The nanobody covered a patch on a redoxin domain protein from Bacteroidales that ran from the target's N-terminal segment, across a strand, to a loop and helix bearing hydrophobic side chains. All structures here were modelled, and every effect on binding came from a calculation rather than an experiment.

Target sequence: MANLRGKYVLLDFWGSWCGPCRASHPHLKALQAHYGPQGLEVINIAQENGADARKIWLKAVEEDQMTWTQILNNEDREVCDVVKLYGITAFPTKVLIDPEGKIIVKTVGESAPIDEKLKEVFGN

Starting nanobody (VHH): QVQLQESGGGLVQAGGSLRLSCAAAGRTSSIFFMGWFRQAPGKEREFVGTMIWIGDLTYYADSVKGRFIISRDNAKNTVYLQMNSLKPEDTAVYYCAAGVIRELGRYLRRYWGQGTQVTVSS

Computed backbone of the complex, before any changes:
Amino acid sequence: MANLRGKYVLLDFWGSWCGPCRASHPHLKALQAHYGPQGLEVINIAQENGADARKIWLKAVEEDQMTWTQILNNEDREVCDVVKLYGITAFPTKVLIDPEGKIIVKTVGESAPIDEKLKEVFGN
Amino acid sequence: QVQLQESGGGLVQAGGSLRLSCAAAGRTSSIFFMGWFRQAPGKEREFVGTMIWIGDLTYYADSVKGRFIISRDNAKNTVYLQMNSLKPEDTAVYYCAAGVIRELGRYLRRYWGQGTQVTVSS
């Protein structure tokens, strides 16, 4: 269950068409398993292309075995365009947010800065 | 399920200010964003602004930028819309909206308040 208050939040911006994004998903699963009990919430935010966005998205989520919070940006743009609001212009992009709601890491293309920060804040 | 209750609407002179509140109750820990829409008589509902709950990020329609400010009180699960330099064109019913992550965690469900009337006289 997503409970965002008082947690570190890792946003993963991806799309089914993005090979490097999907290649990083087993690592995200490992991060969720390791840090989730310590107060990390992982949220994937997908941007899909084309008319069948929801169908393509759900298939990719299943294929990548992602059982944590998944959001399809395509369906809520008129109310909340998360990709635009976080200034995401390239994929993959990961954003780490602290319990006070401050962005403390934003990285394009690689997860190492995320891994290093998580180890620092959780001590393992 | 989330229930939203707006308040603070009323009659105000052009150039004046008004603050709207939207209090959320229920399963509020799953709220991802809260925002404001408005609907003037004979017009379609239009976006005013939104706040993403995590990251404290706000976004505004061009027509209200610089005049309207969204803020929140986390302890009260409340979002505010401070409306300054009001114009007759701002006259509308203002609706609060919240996007909530579903229990399965796969997408947002949207909830709407009942609306509060704002009337700006010239």
């Amino acid at each position: 269950m997503a409970n965002l208050r008082g947690k570190y939040v890792l946003l993963d911006f991806w799309g089914s068409w993005c090979g490097p994004c999907r290649a990083s998903h087993p690592h995200l699963k490992a991060l969720q398993a390791h840090y989730g009990p310590q107060g990390l919430e992982v949220i994937n935010i997908a941007q899909e292309n084309g008319a069948d966005a929801r169908k393509i998205w759900l298939k990719a989520v299943e294929e990548d075995q992602m059982t944590w919070t998944q959001i399809l940006n395509n369906e809520d743009r008129e109310v909340c365009d998360v990709v635009k609001l976080y200034g995401i212009t390239a994929f993959p992009t990961k954003v780490l947010i602290d319990p006070e709601g401050k962005i403390i890491v934003k990285t394009v293309g690689e997860s190492a800065p995320i891994d290093e920060k998580l180890k620092e804040v959780f001590g393992n | 399920q989330v229930q939203l209750q707006e308040s603070g609407g009323g009659l105000v002179q052009a150039g004046g200010s008004l603050r709207l509140s939207c209090a959320a109750a229920g399963r509020t820990s799953s709220i991802f964003f809260m925002g404001w829409f408005r609907q003037a008589p004979g017009k379609e509902r239009e976006f005013v602004g939104t706040m993403i709950w995590i990251g404290d990020l706000t976004y505004y329609a061009d027509s209200v930028k610089g005049r309207f400010i969204i803020s929140r009180d986390n302890a009260k699960n409340t979002v505010y819309l401070q409306m300054n330099s009001l114009k007759p064109e701002d006259t509308a019913v203002y609706y609060c909206a919240a996007g909530v992550i579903r229990e399965l965690g796969r997408y947002l469900r949207r909830y709407w308040g009942q609306g509060t009337q704002v009337t700006v006289s010239s």

Numbering ran sequentially along each chain, not by an antibody scheme. Initially, CDR1 met the target's Ala2 to Leu4, CDR2 lay against its Leu85 and Tyr86, and CDR3 formed backbone hydrogen bonds with its Gln70. Each design made replacements in the baseline, the best nanobody up to that point.

The first design, S29Y with Y59F, was predicted to bind better and became the baseline. The binder's Ser29 had touched target Asn3 and Leu4, whereas Tyr29 found no stable partner. Binder Phe59 stayed against target Leu85 but lost the hydrogen bond to Lys84. These local losses did not explain the gain, although CDR3 added contacts with target Trp68 and Gln70.

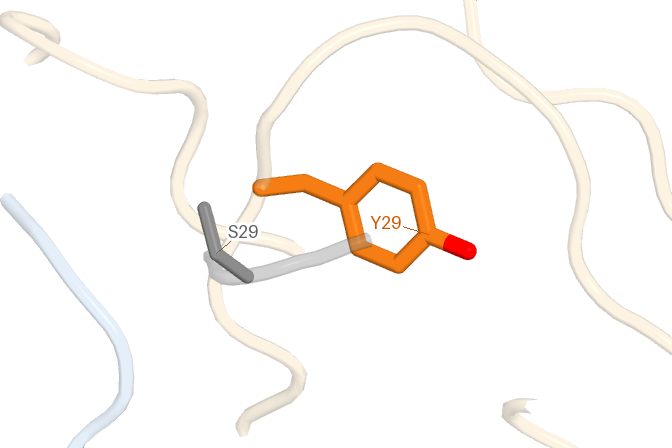
S29Y, with the old binder overlaid on the new pose, the old side chain gray and the new one orange; target residues, blue in close-ups, were too distant to be drawn. Here and below, any dashes link polar atoms that lie close in one sampled model; some don't hold up in repeat predictions, and the text doesn't count them.

Together, S30L, F33I, I52M and R106K were predicted to be strongly deleterious. In the baseline, binder Phe33 and Ile52 both rested on target Cys80, and binder Arg106 lay along the target's Met66 to Gln70 stretch. The new design could not be placed reliably on the target, so the loss could not be traced to particular contacts.

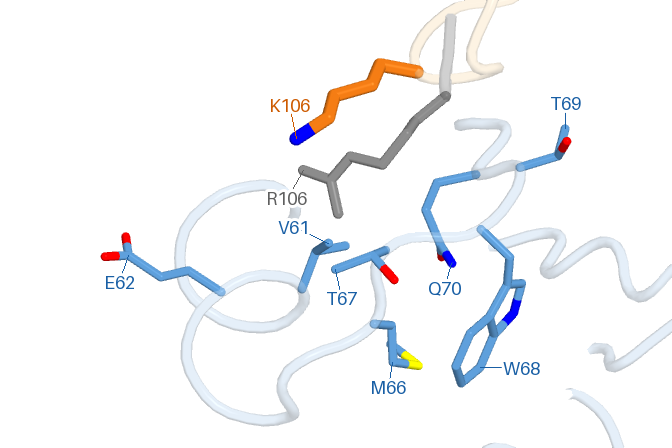
R106K beside target Val61, Glu62 and Met66 to Gln70.

The design with T28V, T50S, F59Y and Y107F was predicted to bind far better, and all four replacements were carried forward. Binder Thr50 had leaned on target Cys80, while the smaller Ser50 hydrogen-bonded to the backbone of target Val79. Binder Val28 grazed the target's N-terminus, and neighbouring Tyr29 gained a hydrogen bond to target Glu41. The binder's Tyr59 still met target Leu85, and its Phe107 kept the tyrosine's contacts with target Trp57, Leu58 and Gln70. The new hydrogen bonds may have helped, but no replacement was tested alone.

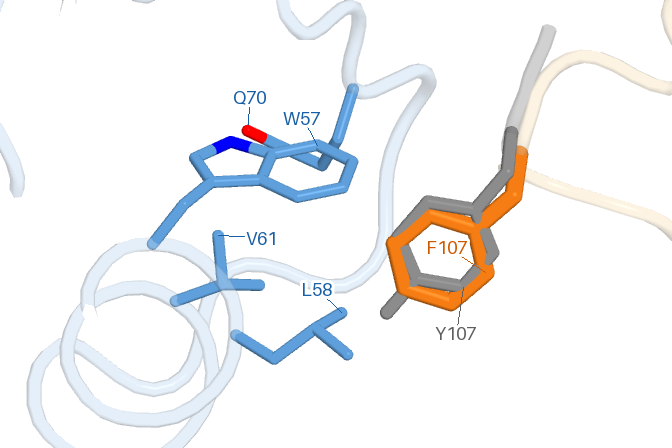
Y107F with target Trp57, Leu58, Val61 and Gln70.

For Y29S, S50T, I52M and F107L, the predicted effect was strongly negative. Binder Ser29 lost the tyrosine's hydrogen bonds to target Lys7 and Glu41, and binder Thr50 lost the bond to target Val79. The methionine exchanged target Cys80 for Tyr86, while the leucine kept only target Trp57, suggesting that it covered this helix less well than a flat ring.

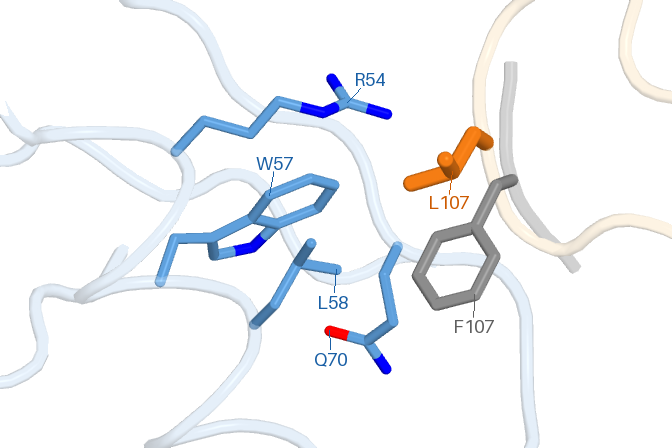
F107L with target Arg54, Trp57, Leu58 and Gln70.

Combining S30G, G35S, S50R and G55L gave a design predicted to bind far worse. Binder Ser35 and Arg50 both hydrogen-bonded to the backbone of target Val79, and binder Leu55 reached target Tyr86 and Ile97. However, binder Gly30 gave up target Asn3 and Leu4, and the binder's Phe32 and Ile52 came off target Cys80. The long arginine may have crowded that hydrophobic cluster.

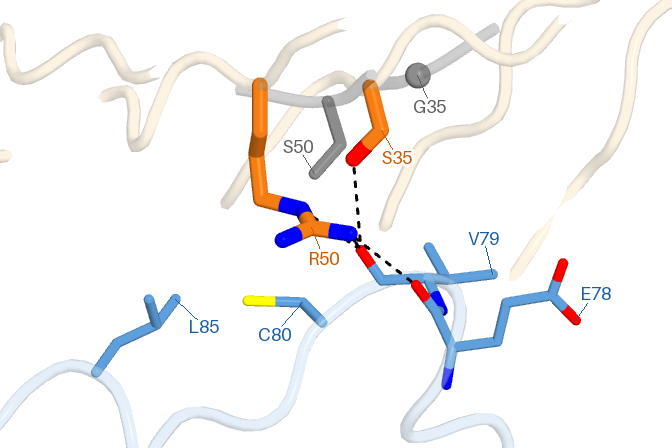
S50R and G35S near target Glu78, Val79, Cys80 and Leu85.

V28T and Y29S, both returns to starting residues, were predicted to be highly deleterious. Binder Thr28 had no lasting contact, and Ser29 only brushed the target's N-terminal segment, too short to bridge its Lys7 and Glu41. Binder Ser30 also lost its packing. This design showed that the CDR1 pair mattered in this baseline, probably mostly through the tyrosine.

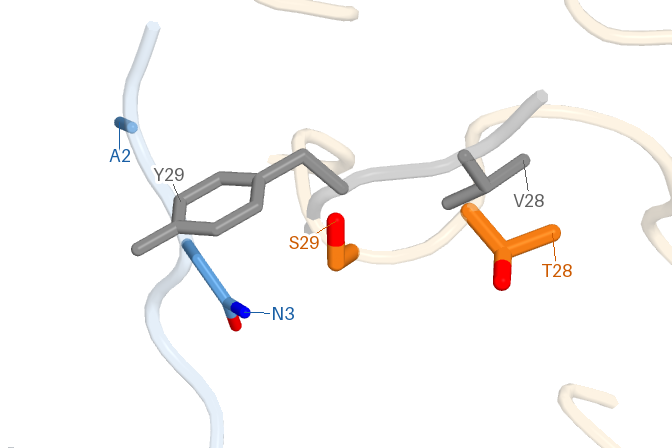
Y29S and V28T near target Ala2 and Asn3, with the old binder overlaid on the new pose.

With R106T and L108E, the nanobody was predicted to bind much worse. Binder Arg106 had hydrogen-bonded to the backbones of target Met66 and Gln70 and rested on Thr67, but the threonine made only glancing contacts. Binder Glu108 still met target Ile71, putting a charge against a hydrophobic side chain. The pose shifted, and either replacement could have been responsible.

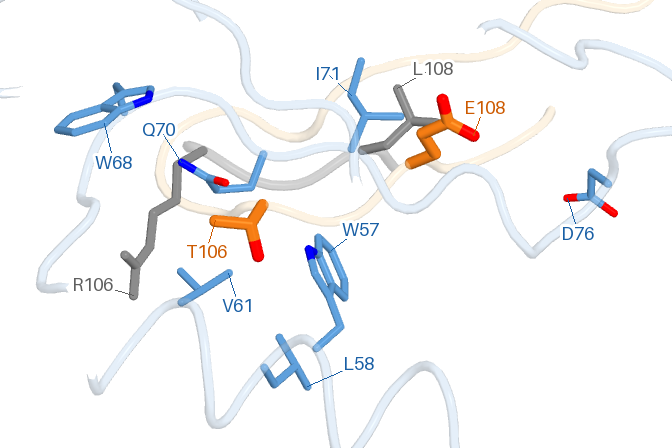
R106T and L108E among target Trp57, Trp68, Gln70, Ile71 and Asp76.

The predicted effect of V28M, F33Q, I52L and F107Y was large and negative. Binder Phe33 had covered target Asp76, Val79 and Cys80, whereas the glutamine packed only against Cys80 and hydrogen-bonded to the Val79 backbone. Binder Leu52 left target Cys80 for Tyr86, and the pose moved. The binder's Met28 had no stable partner and its Tyr107 kept the existing contacts, so poorer packing on the target's Val79 loop seemed the likelier cause.

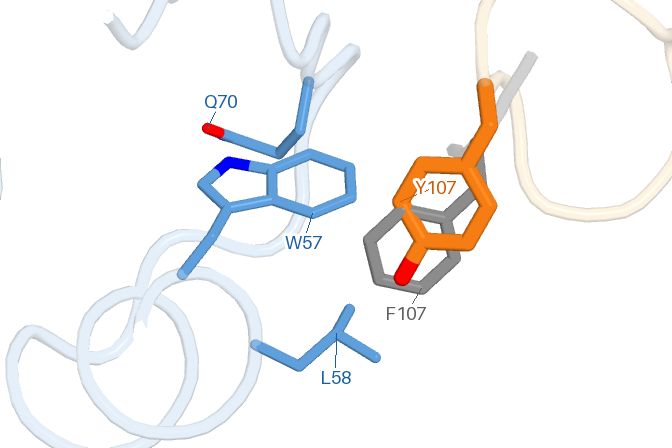
F107Y with target Trp57, Leu58 and Gln70.

Y29D with S50T was predicted to be deleterious. Binder Asp29 kept a backbone hydrogen bond to target Asn3 but lost Lys7 and Glu41, plausibly because a short, acidic side chain was a poor partner for that glutamate. Binder Thr50 retained its bond to target Val79 this time, which pointed toward the aspartate, although binder Phe32 also lost target Cys80.

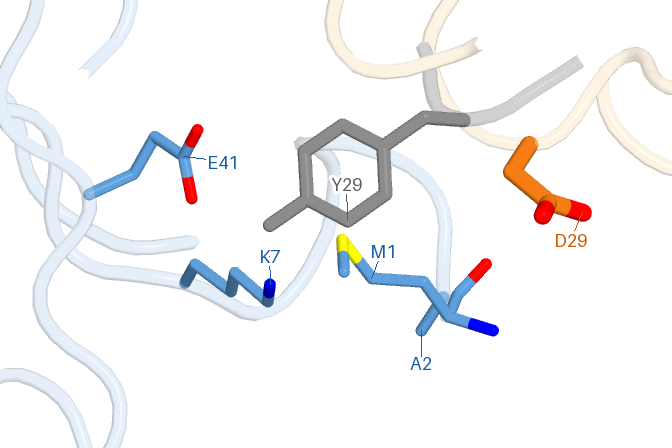
Y29D near target Met1, Ala2, Lys7 and Glu41.

A design carrying G26Y and L57R was predicted to bind far worse. Binder position 26 made no lasting contact before or after, and binder Arg57 lay on target Tyr86 as the leucine had. The direct contacts therefore explained little. Elsewhere, CDR1 lost its hold on target Asn3, Leu4 and Glu41, suggesting an indirect effect.

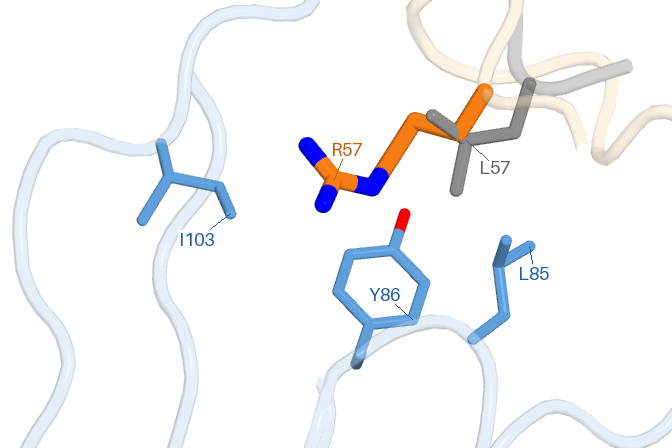
L57R with target Leu85, Tyr86 and Ile103.

Y29N and F107I had a strongly negative predicted effect. Binder Asn29 touched target Asn3 but reached neither Lys7 nor Glu41. Binder Ile107 lost the ring's packing against target Trp57 and Leu58, and the nanobody changed position. Removing both aromatic side chains probably loosened two separate anchors.

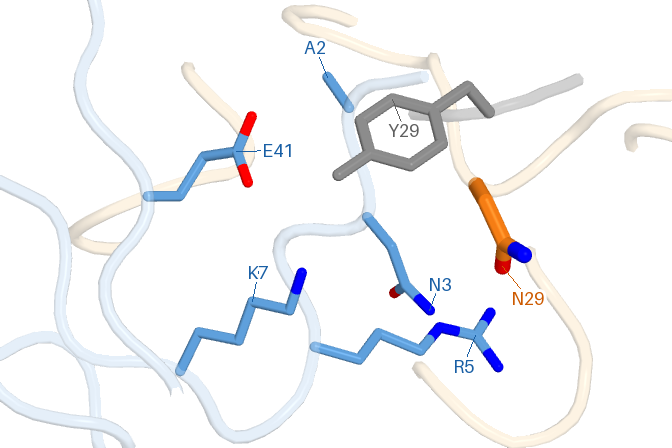
Y29N near target Ala2, Asn3, Arg5, Lys7 and Glu41.

V28M with W53L was predicted to be beneficial, and this design became the baseline. Binder Met28 packed against target Ala2, which the shorter valine had only grazed. Binder Leu53 lightly touched target Met1 and Arg5, where the tryptophan had no stable contact, and binder Asn77 gained a hydrogen bond to the backbone of target Ala2. The pair apparently accommodated the target's N-terminus better. Methionine had found no partner in its earlier appearance, so it could not be credited alone.

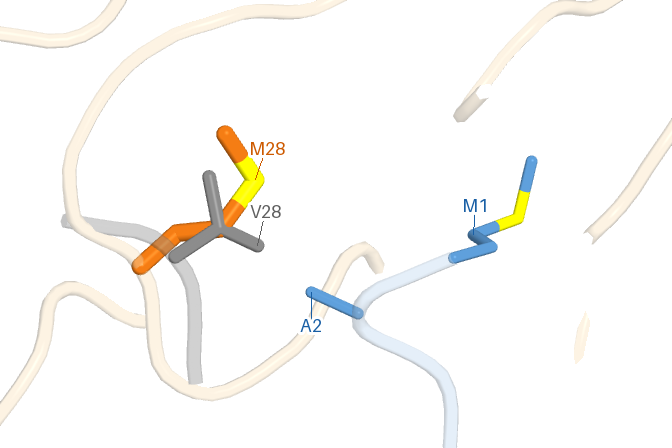
V28M beside target Met1 and Ala2.

The design with Y29S, S30G, S50T and I101V was predicted to bind worse. The two CDR1 replacements gave up hydrogen bonds to target Lys7 and Glu41 and packing against Leu4. Binder Thr50 traded its bond to target Val79 for contact with Cys80, and binder Val101 scarcely reached target Thr69, where the isoleucine had rested. Several small losses may have added up.

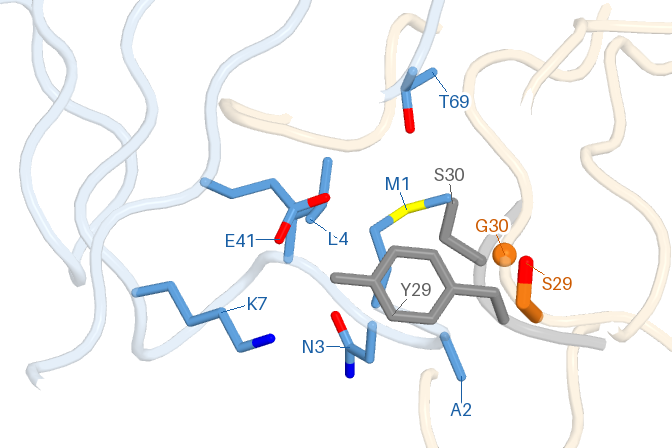
Y29S and S30G near target Met1 to Leu4, Lys7, Glu41 and Thr69.

For D56H and R106T, the predicted effect was sharply negative. Binder Asp56 had formed a salt bridge with target Arg5, and binder Arg106 another with target Glu62. The histidine made no stable contact, while the threonine hydrogen-bonded to the backbones of target Thr67 and Gln70 but offered no charge. Losing both charge pairs was a likely cause.

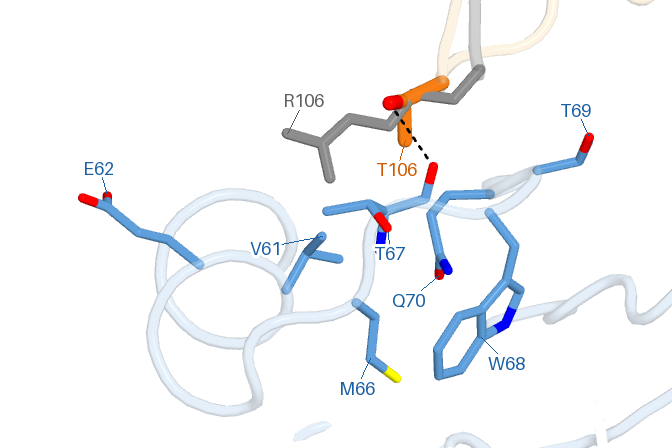
R106T beside target Val61, Glu62 and Met66 to Gln70.

M28Y, Y29H, Y59L and R106S together were predicted to be deleterious. Binder Tyr28 lost the packing against target Ala2, and binder His29 held target Glu41 but not Lys7. Binder Leu59 kept target Leu85 but lacked the hydroxyl with which the baseline's tyrosine could bond to the target backbone from Arg77 to Asp81. Binder Ser106 lost the salt bridge to target Glu62. Any of these could have contributed.

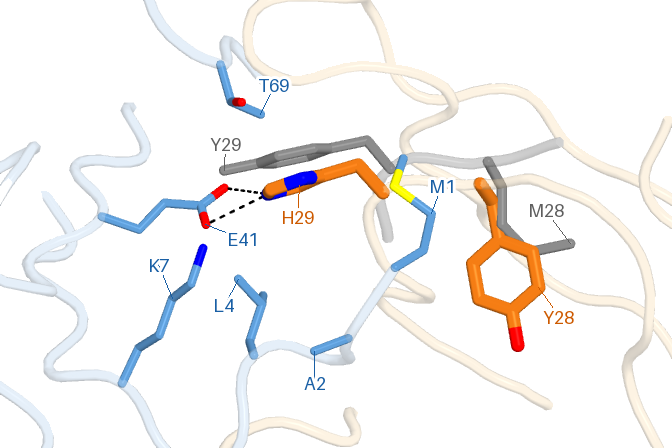
Y29H and M28Y near target Met1, Ala2, Leu4, Lys7 and Glu41.

With S30W and L108S, the design was predicted to bind far worse. Binder Trp30 extended beyond target Leu4 to Ile43, Thr69 and Ile71, and binder Ser108 added hydrogen bonds while staying on target Ile71. Yet binder Phe32 lost target Cys80 and Val82. The bulky tryptophan may have displaced existing packing, or serine may have been a poor substitute for the hydrophobic leucine.

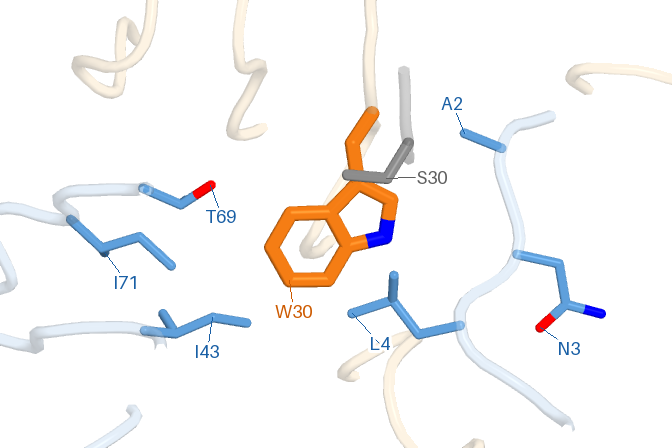
S30W among target Leu4, Ile43, Thr69 and Ile71.

The best design overall was the one that added V28M and W53L. It differed from the start by T28M, S29Y, T50S, W53L and Y107F, had a confidently modelled interface, and was predicted to bind far better than the starting nanobody.

Final sequence: QVQLQESGGGLVQAGGSLRLSCAAAGRMYSIFFMGWFRQAPGKEREFVGSMILIGDLTYYADSVKGRFIISRDNAKNTVYLQMNSLKPEDTAVYYCAAGVIRELGRFLRRYWGQGTQVTVSS

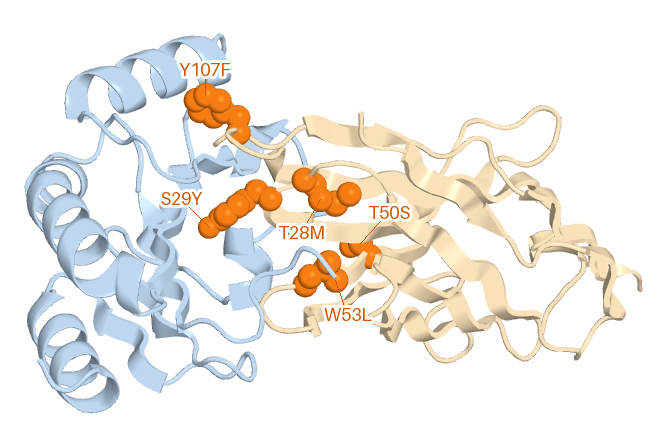
The final complex, with the target pale blue, the binder pale orange and side chains that differed from the start as orange spheres.

The predictions favored a hydrophobic centre of binder Phe32, Phe33 and Ile52 around target Val79, Cys80 and Val82, with a small Ser50 and the hydroxyl-bearing Tyr59 bonding to the nearby target backbone. In CDR1 they favored the long, polar ring of Tyr29 reaching target Lys7 and Glu41, beside a small Ser30, with binder Met28 and Leu53 as a pair at the target's N-terminus. In CDR3 they favored aromatic Phe107 on target Trp57 and Leu58, and hydrophobic Leu108 on target Ile71. Binder Asp56 and Arg106 supplied charges complementary to target Arg5 and Glu62. Because replacements always came in groups, these preferences remained inferences. The predictions disfavored designs that shortened binder residues 29 or 106, removed the ring at 33 or 107, or put bulk at 30 or 50, even when that bulk brought new contacts.